# Editing a minibinder against Cas2

Our target is the bacterial CRISPR-associated endoribonuclease Cas2: MDNWDFLDEDFEKEIFEDNFTVIIIYDIISNKRRTQLSKLLSAFGFRIQKSAFECLLTREKYKLLIEKIDRYAKPEDLIRIYRLNQNVVTQIYGEKLENENEMYYFF

Our starting point is a 76-residue minibinder: MEEEEFSTEEMEKIAEIAANEAKKQGATKIRVIVGQDMEDPNILILIVLYKDKDGRERVSLQRIPKEEVKKILEEH

Predicted starting complex, target first:
């Protein structure tokens, strides 16, 4: 651990420099297979829509993700994968209004 | 500083423009993701996930060249 901390300056730099955002958007007809893909992707990131995931990955984890998707995929599958550089901007609209209305009714 | 082809401010403005256009079309539950394409730094990736006016989940994805991004920002 102590040697790890001193030698880790380069390791920490590589971790921060290698992280990037991966967006996976898919259209899988079979419900069973769609659930299987969703479970696979949950080990790498989080769901942002029914058939879309956002992952923050190192190059090593990205390679692993691609290998797993390649073994899973069939020719009829529609799986789109996009890699985005750092400084990804995300804006979200519309979720809070529904929650506020429901809470108001239960006072 | 060739790796920073798009500033955070530019990306935030593009996201706001995209969100406002989706709202005009009746979309709700809008998520906009904007980032520089990792393989081509002159391309901005714009992803809009939303529910349309009929309640259907939709995804819009655009690859926007830097020159077009500049034109969009100048018009707004």
């Amino acid at each position: 651990m102590d040697n790890w901390d001193f030698l880790d300056e380069d390791f920490e730099k590589e971790i921060f420099e290698d992280n990037f955002t991966v967006i996976i958007i898919y259209d899988i007809i079979s419900n069973k297979r769609r659930t299987q893909l969703s479970k696979l992707l949950s080990a790498f990131g989080f769901r942002i829509q029914k058939s879309a995931f956002e992952c923050l990955l190192t190059r090593e984890k990205y390679k692993l993700l691609i290998e797993k998707i390649d073994r899973y995929a069939k020719p009829e599958d529609l799986i789109r994968i996009y890699r985005l550089n750092q400084n990804v901007v995300t804006q979200i609209y519309g979720e809070k209004l529904e929650n506020e209305n429901e809470m108001y009714y239960f006072f | 500083m060739e790796e920073e082809e798009f500033s955070t401010e530019e990306m935030e403005k593009i996201a706001e423009i995209a969100a406002n256009e989706a709202k005009k079309q009746g979309a709700t539950k809008i998520r906009v993701i904007v980032g520089q394409d990792m393989e081509d730094p002159n391309i901005l990736i714009l992803i809009v996930l939303y529910k349309d006016k009929d309640g259907r989940e939709r995804v819009s994805l655009q690859r926007i060249p830097k020159e077009e991004v500049k034109k969009i920002l100048e018009e707004h």

The site is made mostly of strands. The binder's first strand pairs, backbone to backbone, with the target's Val89, Gln91 and Tyr93, and its first helix lies against the same residues. Its second and third strands cover the target's Ile23, Ile25, Ile48, Tyr82 and Leu84, while a loop reaches Phe20 and Arg83.

All structures and binding effects here are model predictions, so experiments might show something different. We compare each variant with the baseline, the best design so far. Edits always name binder residues.

## Met11Trp/Glu57Gln

Met11, in the helix, rests on the target's Val89. Glu57, in the third strand, touches the target's Gln49 and hydrogen-bonds to the backbone of Lys50. We change both, and what follows for predicted binding is a large impairment.

Both new residues keep those contacts, but the binder's Glu12 loses Val89 and Gln91. The bulky tryptophan may displace the helix, although the lost charge at 57 could also matter.

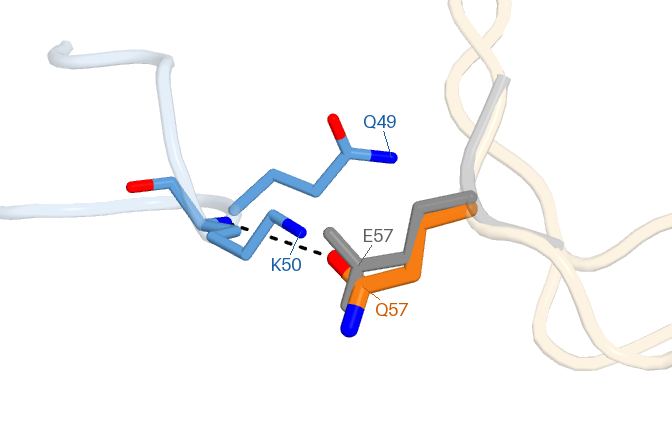
Glu57Gln beside the target's Gln49 and Lys50, with the old side chain gray, the new one orange and target residues blue. These views use one predicted model apiece and draw its polar contacts as dashes; the description keeps to bonds found in a majority of the models.

## Glu16Thr/Glu39Asp

Glu16, in the helix, only grazes the target's Gln91 and Tyr93, while Glu39, in a loop, forms a salt bridge with its Arg83. The model says that shortening both strengthens the interface.

Thr16 hydrogen-bonds to Gln91 through backbone and side chain, and Asp39 keeps the salt bridge, though the binder's Lys29 loses its own with the target's Glu98. A short hydroxyl side chain plausibly suits the glutamine's amide, but we cannot divide the credit. This pair becomes our baseline.

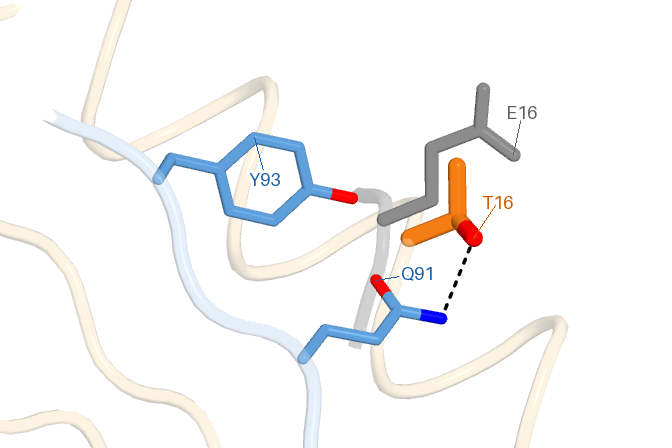
Glu16Thr with the target's Gln91 and Tyr93.

## Gly35Ala

Gly35, in the first strand, hardly reaches the target's Leu84. Relative to the baseline, an alanine here makes a poorer predicted binder.

The methyl group meets the target's Leu84 and Val88, so the added contacts don't explain the loss. Perhaps space is tight, or the strand needs glycine's backbone freedom.

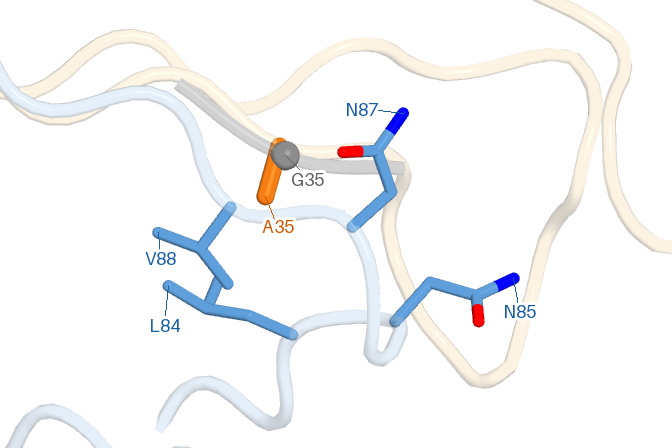
Gly35Ala among the target's Leu84, Asn85, Asn87 and Val88.

## Thr28Trp/Ile30Ala

Thr28, in a loop, has no lasting contact with the target. Ile30, in the first strand, pairs with the backbone of the target's Tyr93 and leans on that residue. For this pair, the predicted outcome is a large loss of affinity.

Trp28 reaches the target's Glu95. Ala30 keeps only the backbone bond, and the binder's Glu12 and Thr16 lose their hydrogen bonds to Gln91. Removing isoleucine's bulk may unsettle the helix, though tryptophan could share the blame.

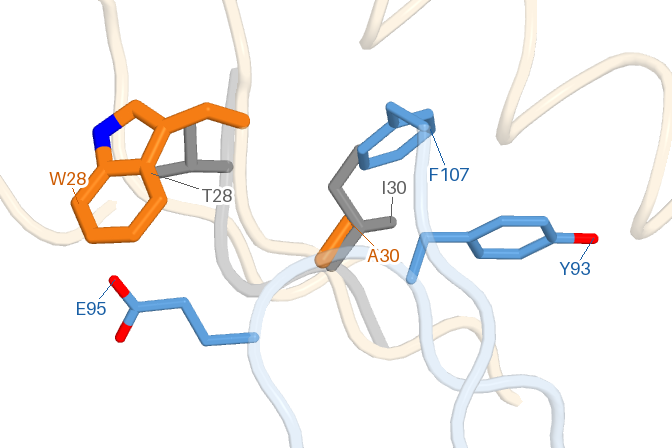
Thr28Trp/Ile30Ala with the target's Tyr93, Glu95 and Phe107.

## Ile30Gln

Now we edit Ile30, that partner of the target's Tyr93, on its own. Owing to the glutamine, the modelled complex weakens.

Gln30 keeps both kinds of contact with Tyr93, yet the same helix bonds to the target's Gln91 disappear. This suggests that a branched hydrophobic side chain here helps position the helix.

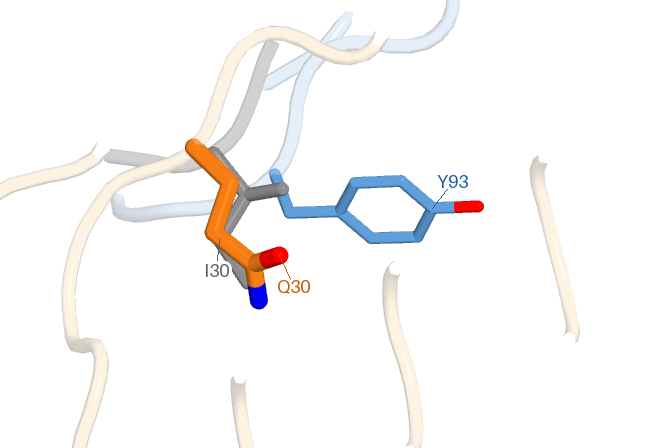
Ile30Gln against the target's Tyr93.

## Lys29Ile/Ile33Asp

Lys29, in a loop, brushes the target's Tyr93 and Gly94. Ile33, in the first strand, lightly touches several target residues, including Ile23, Ile48, Glu54 and Thr90. With both replaced, predicted binding is severely impaired.

The binder shifts on the target. Ile29 meets Tyr93, and Asp33 hydrogen-bonds to Thr90 but sits close to Glu54. A negative charge beside another, in largely hydrophobic surroundings, is the likely problem, though it isn't tested alone.

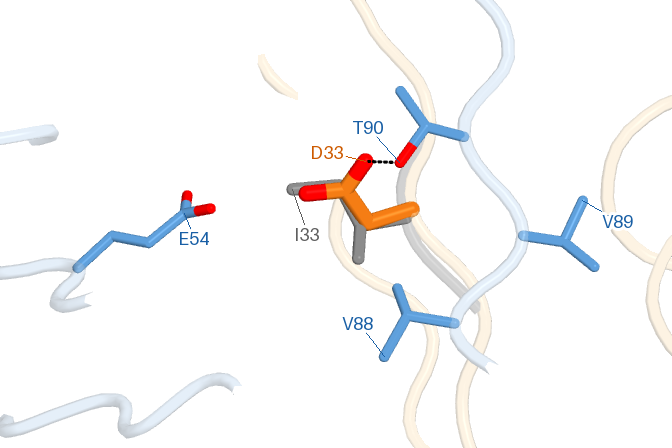
Ile33Asp near the target's Glu54, Val88, Val89 and Thr90, with the old binder laid onto the new pose.

## Met11Leu/Met38Glu

In our baseline, Met11 touches the target's Asn87 and Val89. Met38, in a loop, lies against the target's Phe20 and Arg83 and bonds to the arginine's backbone. The model says these edits weaken the interface.

Leu11 preserves its contacts. Glu38 stays with Arg83 and meets Leu84, but loses Phe20 and forms no salt bridge. Giving up a hydrophobic partner for that aromatic ring may be the cost.

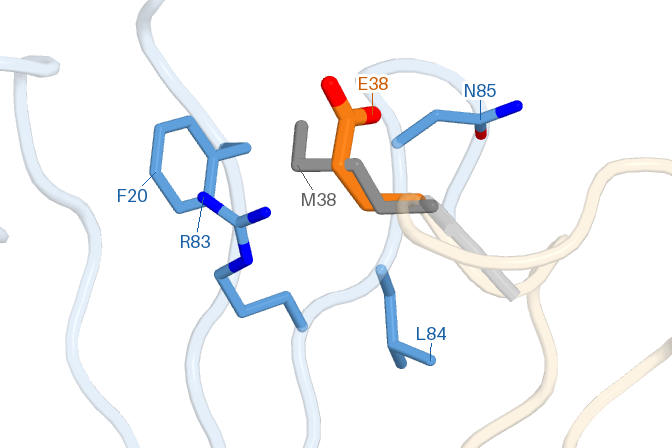
Met38Glu with the target's Phe20, Arg83, Leu84 and Asn85.

## Glu12Asp

Glu12, in the helix, touches the target's Val89 and hydrogen-bonds to Gln91 through its own backbone. Compared with the baseline, aspartate gives a roughly equivalent predicted binder.

Asp12 gives up Val89 but adds a side-chain hydrogen bond to Gln91, and the two may cancel. We keep glutamate.

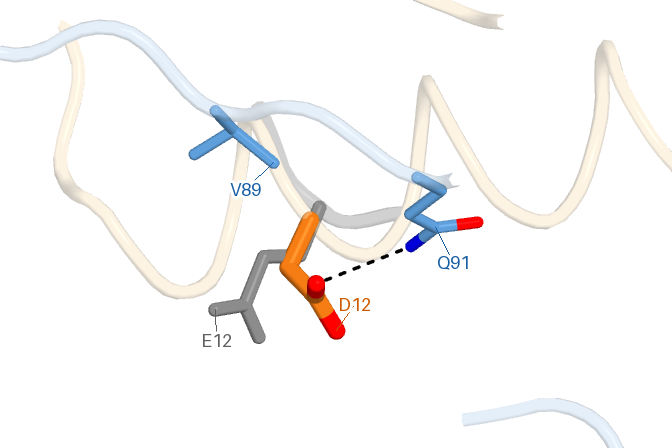
Glu12Asp beside the target's Val89 and Gln91.

## Lys23Asn/Arg58Met

Lys23, in the helix, lies along the target's Tyr93. Arg58, in the third strand, uses its backbone to bond to the target's Gln49. The prediction for these edits is a loss of affinity.

Met58 keeps that bond, but Asn23 has no stable target contact, and the binder's Thr16 loses its backbone bond to Gln91. Lysine's long hydrocarbon stem probably covers the tyrosine in a way asparagine cannot, though the second edit may contribute.

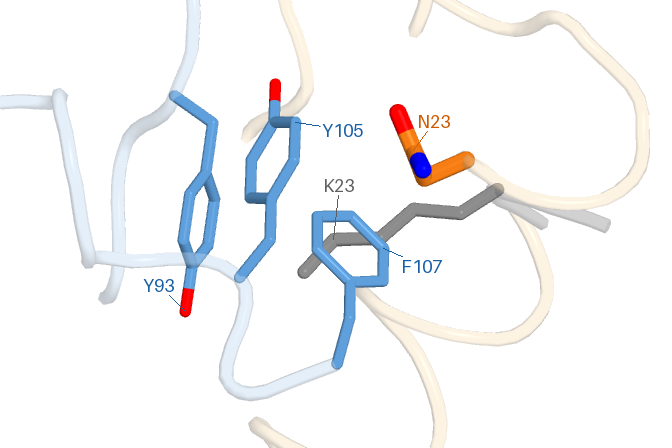
Lys23Asn near the target's Tyr93, Tyr105 and Phe107.

## Arg31Ile

Arg31, in the first strand, rests against the target's Ile48 and Ile92. With isoleucine in its place, the computed complex weakens.

Ile31 only skims those residues, and contacts gained elsewhere don't compensate. Hydrophobic neighbours might seem to invite an isoleucine, but arginine's reach appears more useful.

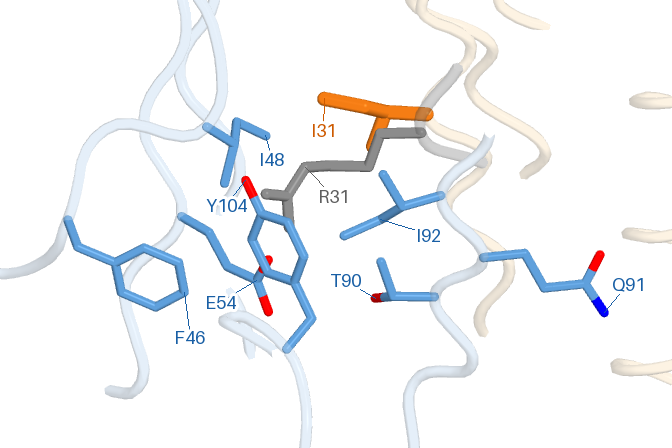
Arg31Ile among the target's Ile48, Glu54, Thr90 and Ile92.

## Arg31His/Val32Ser

We return to Arg31, against the target's Ile48 and Ile92, and also edit Val32, which pairs with the backbone of its Gln91. What follows is a large impairment of predicted binding.

His31 touches both isoleucines and Thr90, and Ser32 keeps the pairing, but the binder's third strand loses its hydrogen bonds to the target's Gln49 and Lys50. Serine favors strands less than valine does, and histidine is shorter than arginine, so either might disturb how the sheet sits.

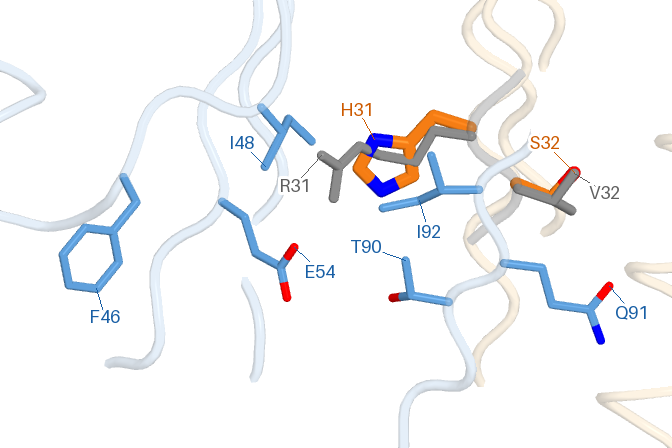
Arg31His/Val32Ser with the target's Ile48, Thr90, Gln91 and Ile92.

## Leu61Pro

Leu61, in the third strand, touches the target's Tyr82. The model says proline strengthens the interface.

Pro61 meets both Tyr82 and the target's Ile25, while the binder's Ile47 gains Tyr82 and its Val59 gains Ile25. Proline often disrupts strands, but here its compact ring seems to let the hydrophobic surfaces settle closer. We carry it into the baseline.

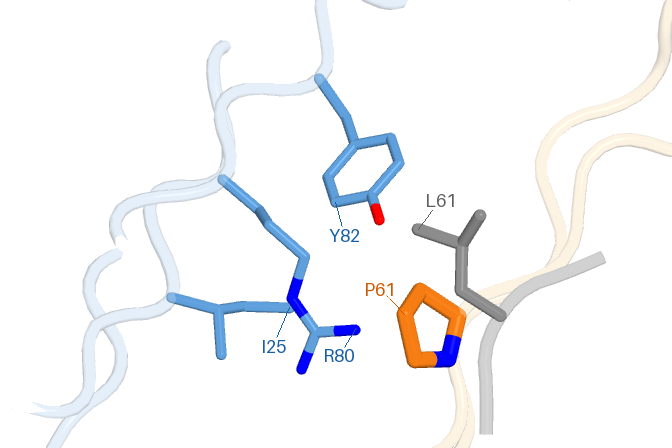
Leu61Pro with the target's Ile25, Arg80 and Tyr82.

## Ile30Asp/Gly35Ala

Ile30 still leans on the target's Tyr93, and Gly35 just brushes its Leu84 and Asn87. Relative to the new baseline, editing both makes a poorer predicted binder.

Asp30 holds on to Tyr93, and Ala35 again meets Leu84 and Val88. The binder's Glu12 and Thr16 each lose a bond to Gln91, echoing the other replacements of Ile30. Since Gly35Ala is unfavorable alone, both edits may contribute.

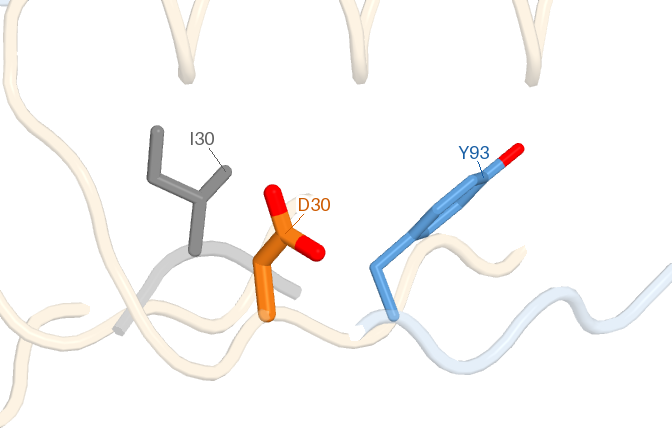
Ile30Asp against the target's Tyr93.

## Val34Thr

Val34, in the first strand, pairs with the backbone of the target's Val89. For threonine, the predicted outcome is essentially no change in affinity.

Thr34 keeps the pairing and adds contact with Val89, while the binder's Glu12 loses a bond to Gln91. Threonine shares valine's branched shape, which probably explains the tolerance. Valine stays.

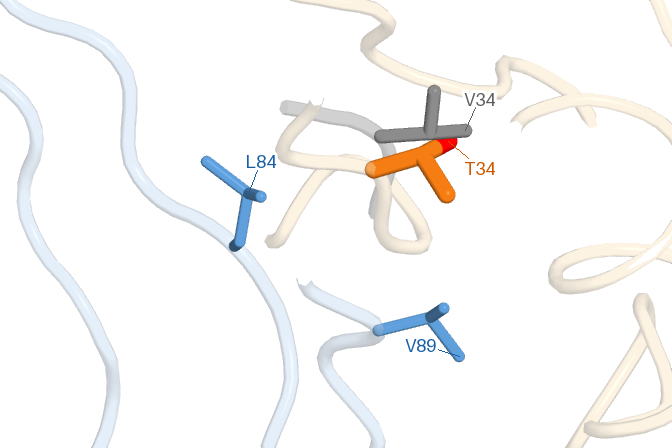
Val34Thr beside the target's Leu84 and Val89.

## Lys29Arg/Pro61Leu

Lys29 now touches the target's Glu95, and Pro61 sits against its Ile25 and Tyr82. Owing to these two edits, the modelled complex weakens.

Arg29 merely grazes its neighbours. Leu61 loses Ile25, and the binder's Ile47 loses Tyr82. Undoing the proline could account for this result, so we learn little about arginine.

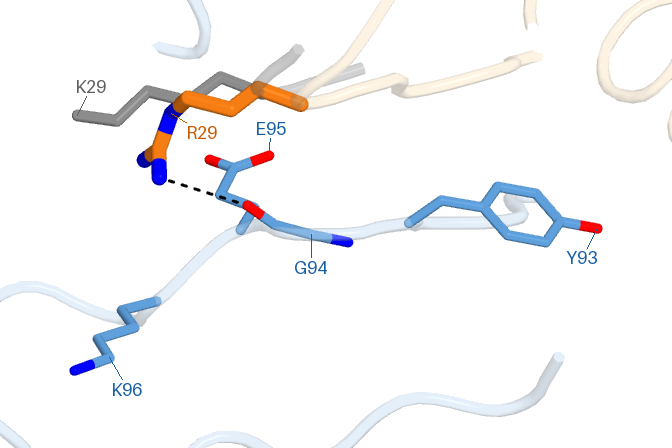
Lys29Arg near the target's Tyr93, Gly94, Glu95 and Lys96.

## Ile33Val/Val34Met

Ile33 now contacts the target's Ile23, and Val34 pairs with its Val89. We shrink one and lengthen the other, and predicted binding is impaired.

Both contacts survive, and only a bond from the binder's Glu12 to Gln91 disappears. Val34Thr loses that bond without penalty, so the contacts don't explain this result. Less hydrophobic bulk at 33 or lost branching at 34 might.

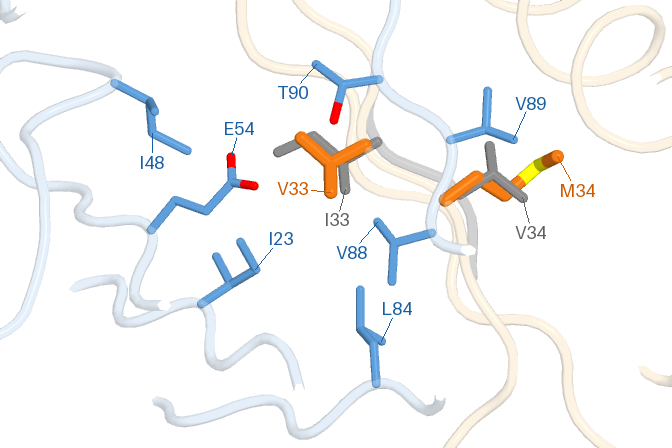
Ile33Val/Val34Met with the target's Ile23, Ile48, Val89 and Thr90.

## What Cas2 wants from a binder

Our best design carries Glu16Thr/Glu39Asp/Leu61Pro. It is predicted to bind better than the start, with a confidently modelled interface.

Here is its sequence: MEEEEFSTEEMEKIATIAANEAKKQGATKIRVIVGQDMDDPNILILIVLYKDKDGRERVSPQRIPKEEVKKILEEH

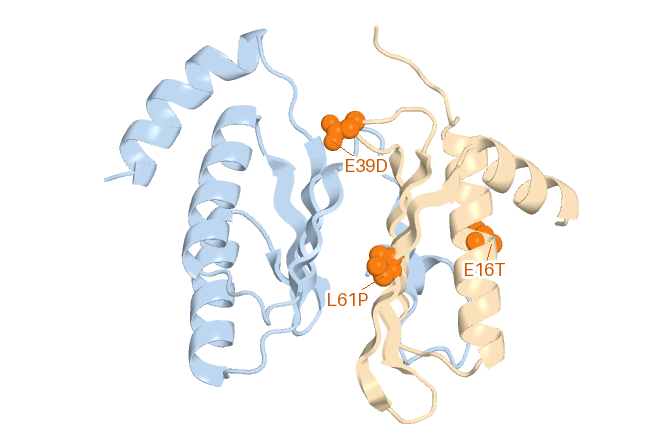
The final complex, with the target pale blue, the binder pale orange and the side chains that differ from the start as orange spheres.

The predictions favor a binder strand that pairs with the target's Tyr93, Gln91 and Val89 through positions 30, 32 and 34. They favor isoleucine at 30, a long arginine at 31, hydrophobic bulk at 33, branched valine or threonine at 34, and glycine at 35.

In the helix, they favor hydrogen-bonding partners for the target's Gln91, with either acid at 12 and threonine at 16, plus a long side chain at 23 over Tyr93. In the loop, the binder's Met38 covers Phe20 and its Asp39 pairs with Arg83. On the sheet, the binder's Ile47, Val59 and compact Pro61 cover the target's Ile23, Ile25 and Tyr82. Support is firmest at 30, 31, 35 and 61, where edits are tested alone.

The predictions argue against polar residues at 30, negative charge near the target's Glu54 and, more tentatively, tryptophan at 11 or serine at 32. They also caution us against trusting a new contact by itself, since it can accompany weaker modelled binding.